The target was a reverse transcriptase zinc-binding domain-containing protein from Paniceae.

Target sequence: MLRRRKKFLQEGYNCVLCQDGIEETVEHLFFDCPTSVSRWFALGITWSANANIHQKIYIAKQGFGQPFFMEIFLIGAWCIWKERNGLIFDNKVPCIATWKTSFKSEVADHLIRIKQNLHPSISQWLHAL

Starting minibinder: MELLFREQDGKHTLFVFFRDDDDEDEEDEDKKMASHIIVIKKGDKVLFEMPWSTKKKYLRDGRIDQAIHFFKGVYNHYKRQ

Predicted structure:
Amino acid sequence: MLRRRKKFLQEGYNCVLCQDGIEETVEHLFFDCPTSVSRWFALGITWSANANIHQKIYIAKQGFGQPFFMEIFLIGAWCIWKERNGLIFDNKVPCIATWKTSFKSEVADHLIRIKQNLHPSISQWLHAL
Amino acid sequence: MELLFREQDGKHTLFVFFRDDDDEDEEDEDKKMASHIIVIKKGDKVLFEMPWSTKKKYLRDGRIDQAIHFFKGVYNHYKRQ
Repeated sequence: MLRRRKKFLQEGYNCVLCQDGIEETVEHLFFDCPTSVSRWFALGITWSANANIHQKIYIAKQGFGQPFFMEIFLIGAWCIWKERNGLIFDNKVPCIATWKTSFKSEVADHLIRIKQNLHPSISQWLHAL
Repeated sequence: MELLFREQDGKHTLFVFFRDDDDEDEEDEDKKMASHIIVIKKGDKVLFEMPWSTKKKYLRDGRIDQAIHFFKGVYNHYKRQ
């Protein structure tokens, strides 16, 4: 069941979301993995290739042009993490359509924690996805 | 609610909490829920708060340190703005 997790320290641990044989790191899983890149692209987000995590976030925030970028970014990252876990623990095949539905549901669940004056623009943005 | 991780740098603080979200009527272990709650503050002001609710079985991953490392990257972004 979870023996793959215990072996990670002995054999290295490759990203389960792509077939490139790349070690799972924060930078790969969230920013470089082709599967994750496709999820970000669906949100209108692209990452600078020659930048550390802070620089990637800063540059993408400027390009996104909406005051709620950080909320969208953090929710998207968590949805990627959950998709990874769904594959590892539940054998759920990654699927962009299911991911987008889950992402929209998570945004809805988080609205009460986001400034109310941003809610109309978030809803309009969600409708355009 | 349990504090898992705290890092302070000047007035900025990153918190990661664990919160057990079990419905006391839920008997299926695979349906039990928990949350990690990520809070970034400047002084007393909450700059960001996000609960990441998930199935408890996903938390048996052993990669919580990588998730914390990701949140540190985000925290560093807030500190440099």

All structures and outcomes here came from a prediction model, not from measurement, and may not reflect real binding.

The takeaway for Trp52→Leu + Arg63→Thr was that predicted binding improved greatly. On strand 4, binder Leu52 kept the tryptophan's contact with target Trp78 and also reached Leu74. On helix 1, binder Arg63 had touched target Tyr13 and formed a salt bridge with Glu24, but lay near the like charge of Arg84; Thr63 only grazed target Trp81 and Arg84. The pose shifted. Better hydrophobic fit and relief of repulsion were both plausible, though neither mutation was isolated. This variant became the baseline.

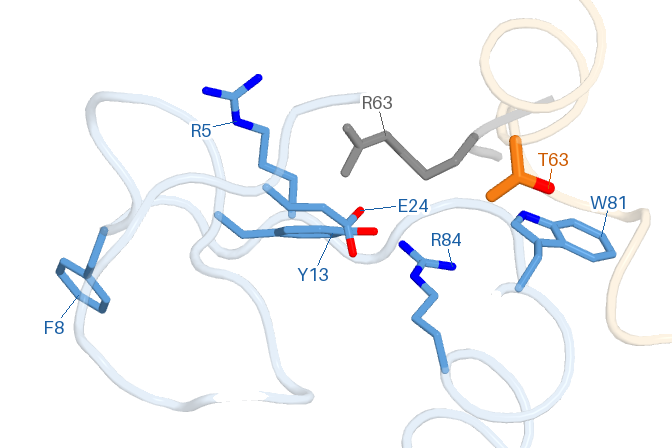
Arg63→Thr near target Tyr13, Glu24, Trp81 and Arg84, with the old side chain gray, the new one orange and target residues blue. In every panel, a dashed line is a polar contact in that particular model; the text follows the consensus of the predictions, so the two can differ.

Under the His77→Phe variant, interaction with the target was predicted to be favoured. This helix position lay against target Lys61 and Met70 both before and after, so no new partner explained the gain. Phenylalanine may have suited methionine and the aliphatic stem of lysine better than the polar imidazole did. The mutation was carried forward.

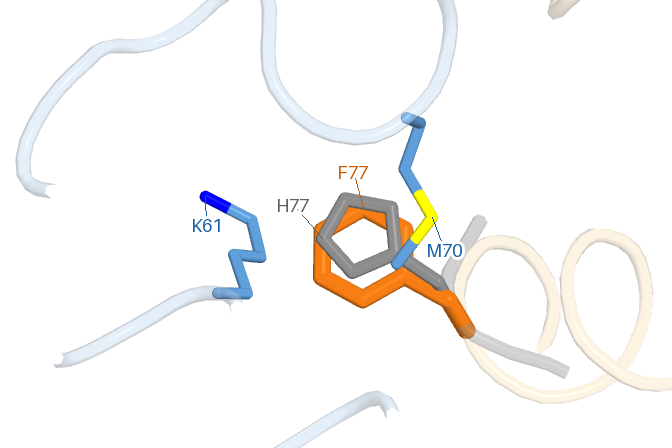
His77→Phe beside target Lys61 and Met70.

Relative to the baseline, Met50→Arg sharply lowered predicted affinity. The strand 4 methionine had nestled among target Glu71, Leu74, Ile75 and His110. In a shifted pose, arginine instead touched target Trp78, paired with Glu106 and hydrogen-bonded to His110, while binder Pro51 lost its backbone hydrogen bond to that histidine. The new polar contacts apparently could not repay the lost packing and displaced strand. Met50 stayed.

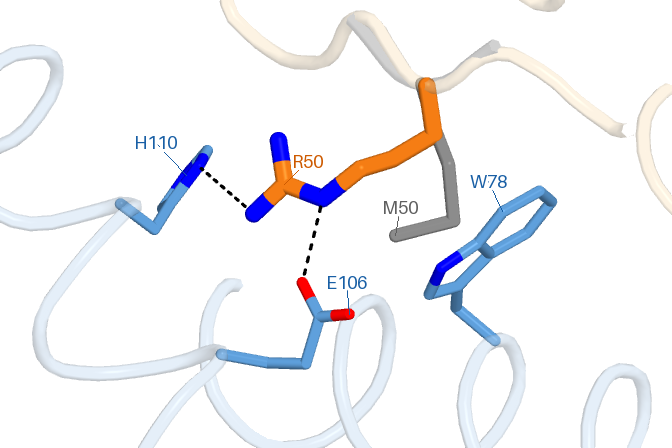
Met50→Arg with target Trp78, Glu106 and His110, the old binder superposed on the new pose.

Versus the baseline, Gly73→Ile was predicted to bind far better. Glycine in the binder helix had scarcely reached target His54 and Ile57, whereas isoleucine rested on target Ile53. Elsewhere, binder Arg60 and Thr63 gained contact with target Phe89, although binder Asn76 lost a hydrogen bond to target His54. The side chain probably filled unused hydrophobic space, and replacing glycine may also have steadied the helix. This became the baseline.

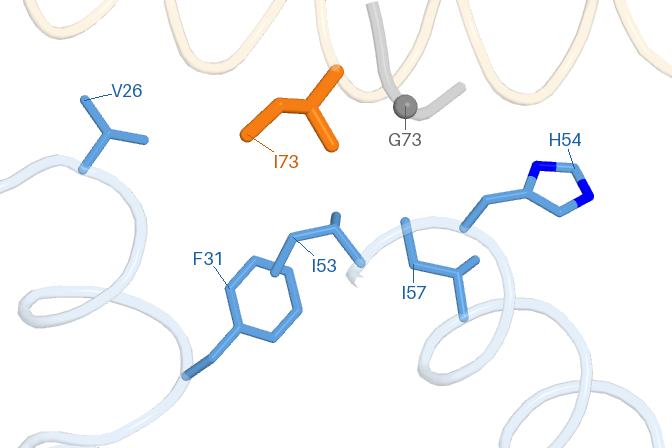
Gly73→Ile among target Val26, Phe31, Ile53, His54 and Ile57.

Predicted affinity for Gln66→Glu was classed as severely compromised. From the binder helix, glutamine had hydrogen-bonded to target Glu24 and Trp81 and leaned on the latter's ring. The variant could not be placed reliably, leaving its contacts unknown. Glutamate lacks the amide's hydrogen-bond donor and would put a negative charge beside target Glu24, a likely cause. The mutation was dropped.

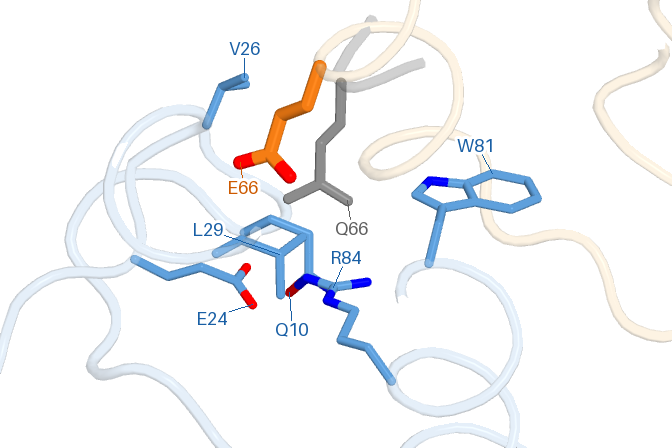
Gln66→Glu superposed on the earlier pose, near target Glu24, Trp81 and Arg84.

In summary, Met50→His was a roughly neutral change in predicted binding. Histidine kept contact with target Leu74 and His110, gave up Glu71 and Ile75, and added Arg113. Unlike arginine at this position, it preserved the pose and the packing against target Leu74, which may explain why it was tolerated. The baseline kept methionine.

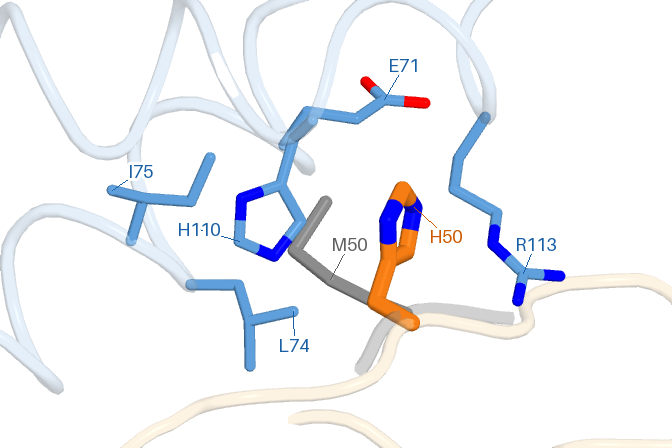
Met50→His with target Glu71, Leu74, Ile75, His110 and Arg113.

For Arg80→Asn, the takeaway was that modelled binding held about steady. Both side chains touched target His54 from near the end of the binder helix, suggesting that this contact needed neither arginine's length nor its charge. The mutation was not adopted.

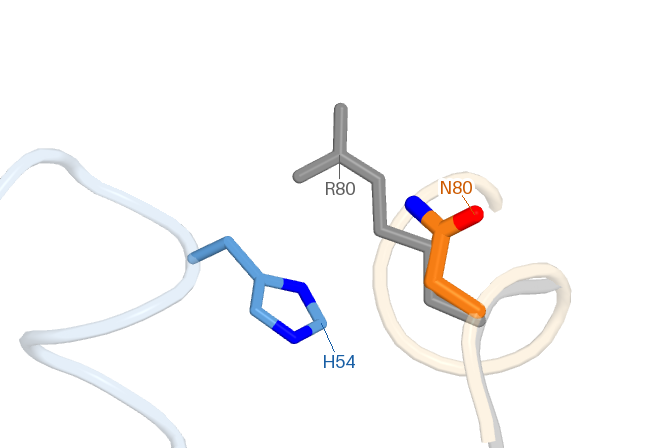
Arg80→Asn next to target His54.

Under Leu52→Val + Arg60→Phe, the interaction was expected to be strongly disfavoured. Binder Leu52 had bridged target Leu74 and Trp78, and Arg60, in a binder loop, had rested on target Phe89. No dependable pose emerged for the variant. The shorter valine may have failed to span its hydrophobic patch, or the rigid phenyl ring may have fitted the loop poorly, but the two effects could not be separated. Neither mutation was kept.

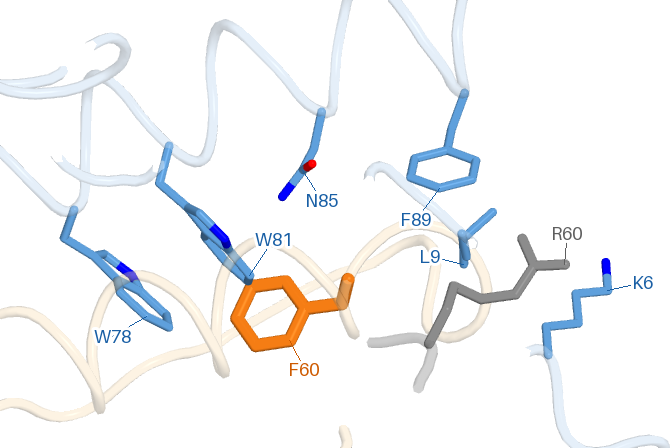
Arg60→Phe superposed on the earlier pose, near target Trp78, Trp81, Asn85 and Phe89.

Against the baseline, Arg60→Ala + Asp61→Gly greatly lowered computed affinity. Binder Arg60 lost its contact with target Phe89, while binder Asp61, at the start of the helix, had only brushed target Arg3, Arg4 and Arg5. The binder took a different pose, in which both new residues just skimmed target Gln10. Lost loop packing or a more flexible helix start could have been responsible. The pair was discarded.

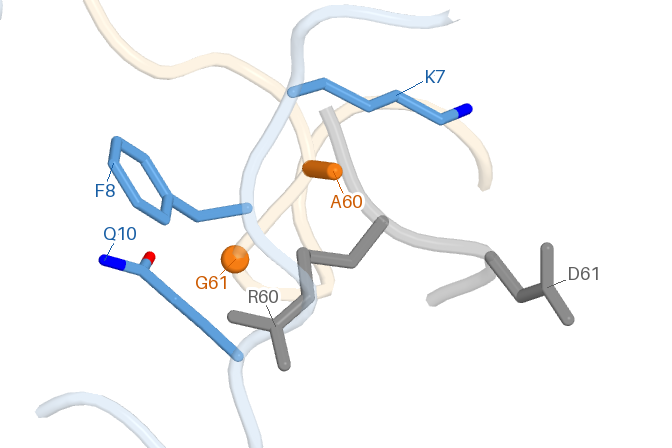
Arg60→Ala + Asp61→Gly with target Lys7, Phe8 and Gln10, the old binder superposed on the new pose.

Compared with the baseline, Gln66→Tyr was predicted to bind worse. Tyrosine still hydrogen-bonded to target Glu24 and spread across Val26, Leu29, Phe30 and Trp81, but the hydrogen bond to Trp81 disappeared. Broader packing seemed a poor exchange for a compact amide that satisfied both polar partners. Gln66 remained in the binder.

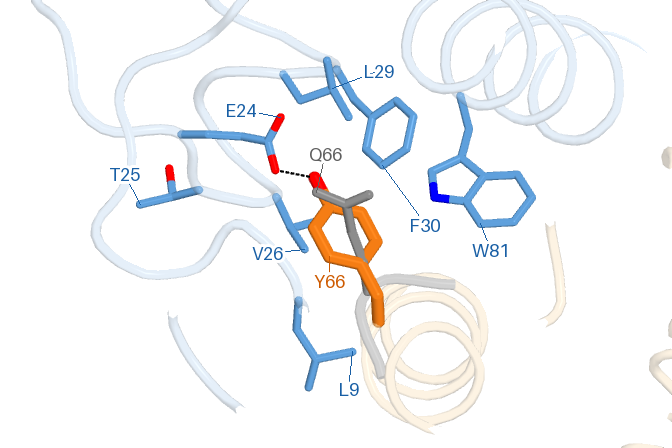
Gln66→Tyr among target Glu24, Val26, Leu29, Phe30 and Trp81.

Expected affinity for Phe77→Asp fell into the heavily compromised class. In this baseline, the phenyl ring contacted target His54, Ile57, Tyr58, Lys61 and Met70. Aspartate formed a salt bridge with target Lys61 and still touched Met70, but lost the rest. The ion pair probably could not offset removing a broad nonpolar surface and placing a charge near hydrophobic residues. Phenylalanine was retained.

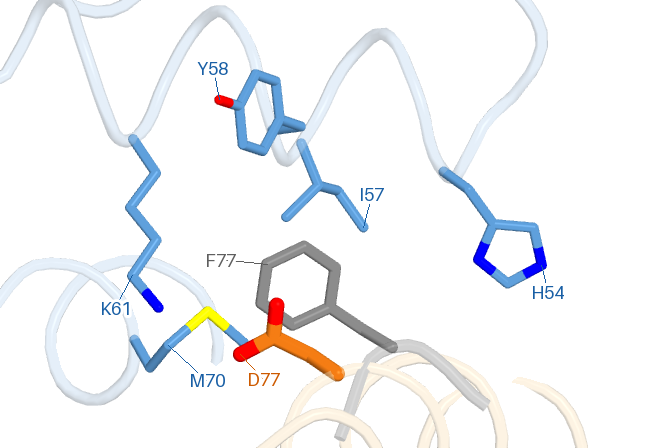
Phe77→Asp with target His54, Ile57, Tyr58, Lys61 and Met70.

Gln66→Val amounted to a predicted setback. Valine touched target Leu9 and Trp81 but could make neither of glutamine's hydrogen bonds, and binder Thr54 and Leu59 also lost contact with target Trp81. As with tyrosine, nonpolar contact appeared unable to substitute for the amide. The baseline was unchanged.

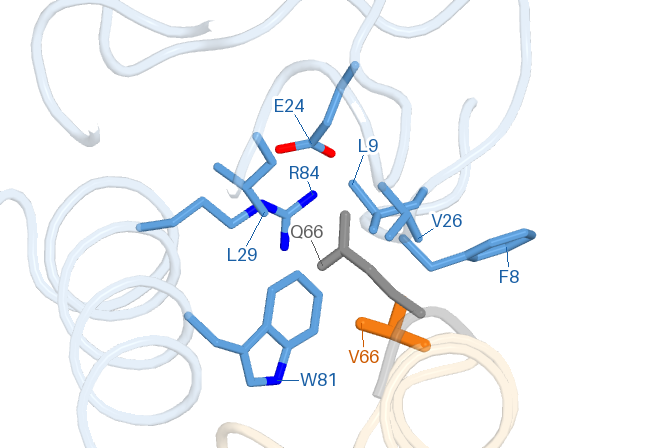
Gln66→Val near target Leu9, Glu24 and Trp81.

The takeaway for Arg60→Thr was that predicted binding stayed about level. Threonine lay against target Phe89 as arginine had, suggesting that this loop position contributed through packing and had little need for a positive charge. Arginine stayed in the baseline.

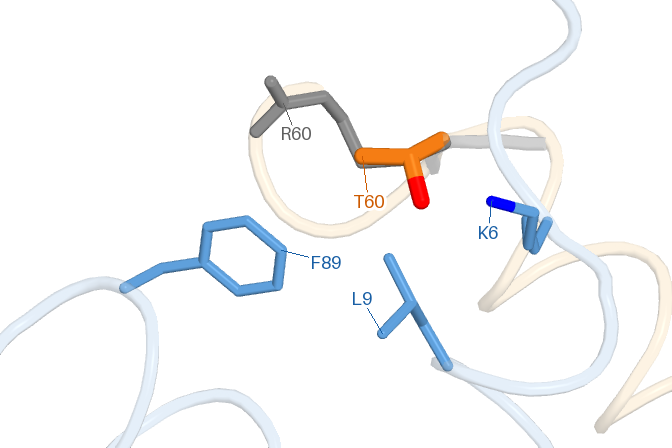
Arg60→Thr beside target Lys6, Leu9 and Phe89.

Under the Leu52→Glu variant, the modelled interaction was strongly disfavoured. Glutamate still touched target Trp78 but no longer reached Leu74. Binder Ile38, Phe48 and Thr54 also lost their respective contacts with target Leu74, Met70 and Trp81. A carboxylate is costly to bury, and here it seemed to loosen the surrounding strand contacts too. The mutation was set aside.

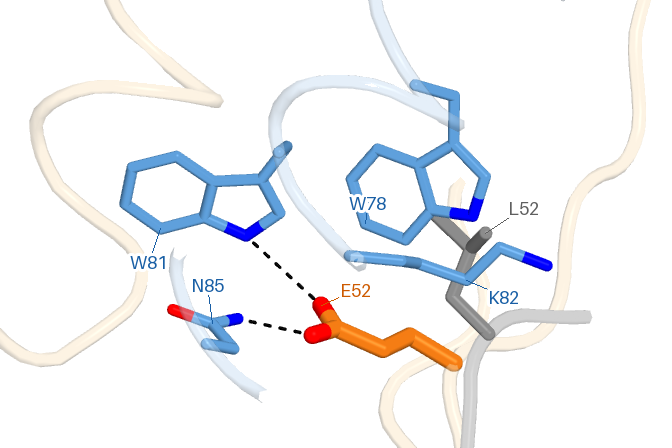
Leu52→Glu with target Trp78, Trp81, Lys82 and Asn85, the old binder superposed on the new pose.

Set against the baseline, Leu52→Tyr steeply lowered predicted affinity. Tyrosine met target Trp78 and Lys82 instead of Leu74 and Trp78. The pose shifted, and binder His36, Ile38 and Phe48 lost contacts with the target. Like the starting tryptophan, this aromatic residue missed target Leu74, so leucine's size and shape probably mattered alongside its hydrophobicity. Leucine was kept.

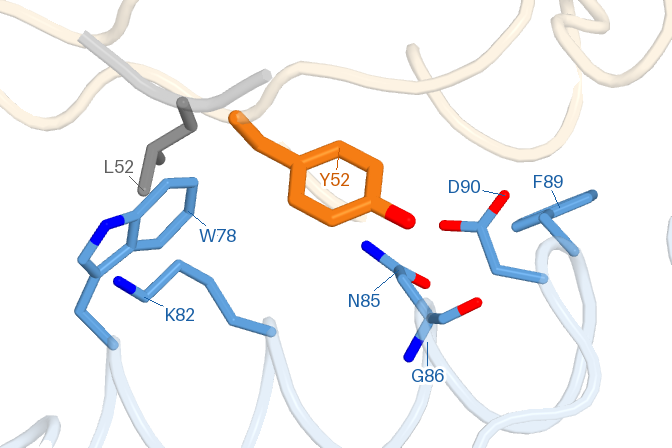
Leu52→Tyr near target Trp78, Lys82 and Asn85, the old binder superposed on the new pose.

Versus the baseline, Phe70→Lys was expected to bind worse. From the middle of the binder helix, phenylalanine had sat among target Phe30, Phe73, Leu74 and Ala77. Lysine kept target Phe30 and Ala77 but traded the others for Trp78 and Trp81. Its flexible, charged side chain likely suited this nonpolar site less well than the ring. It was not carried forward.

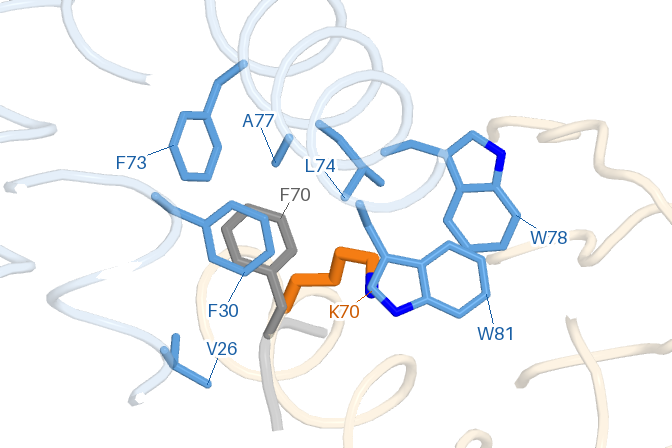
Phe70→Lys among target Phe30, Phe73, Leu74, Ala77, Trp78 and Trp81.

The best design overall carried Trp52→Leu + Arg63→Thr + Gly73→Ile + His77→Phe. It was predicted to bind far better than the start, with a confidently modelled interface.

Final sequence: MELLFREQDGKHTLFVFFRDDDDEDEEDEDKKMASHIIVIKKGDKVLFEMPLSTKKKYLRDGTIDQAIHFFKIVYNFYKRQ

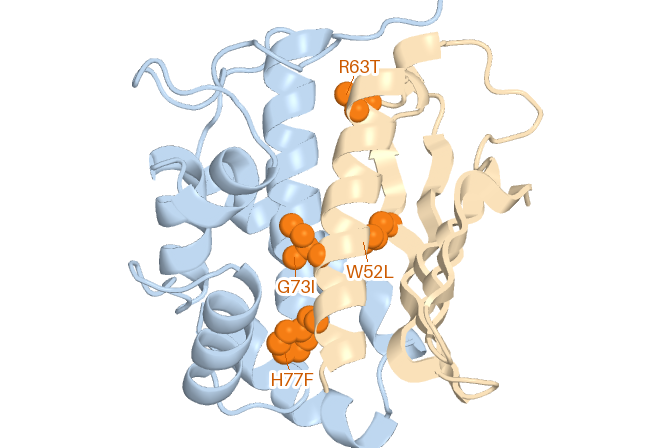
The whole final complex, with the target pale blue, the binder pale orange and side chains that differ from the start as orange spheres.

Taken together, the predictions favoured a binder that covered the target's hydrophobic helical surface with well-fitted nonpolar side chains. On strand 4, that meant leucine at 52 across target Leu74 and Trp78, and methionine or histidine at 50 against target Leu74 and His110. On helix 1, it meant phenylalanine at 70 by target Phe30 and Phe73, isoleucine at 73 on target Ile53, and phenylalanine at 77 by target Lys61 and Met70. The clearest polar preference was for binder Gln66, hydrogen-bonded to target Glu24 and Trp81. Binder Thr63 was favoured too, though only tested together with Leu52.

Binder positions 60 and 80 tolerated threonine and asparagine, respectively, while the salt bridges from binder Lys55 and Lys57 to target Asp90 went untested. The predictions argued against introducing charge at binder positions 50, 52, 66, 70 or 77, even where a salt bridge formed, against a bulky aromatic at 52, against trading the amide at 66 for packing, and against stripping the side chains from 60 and 61 together.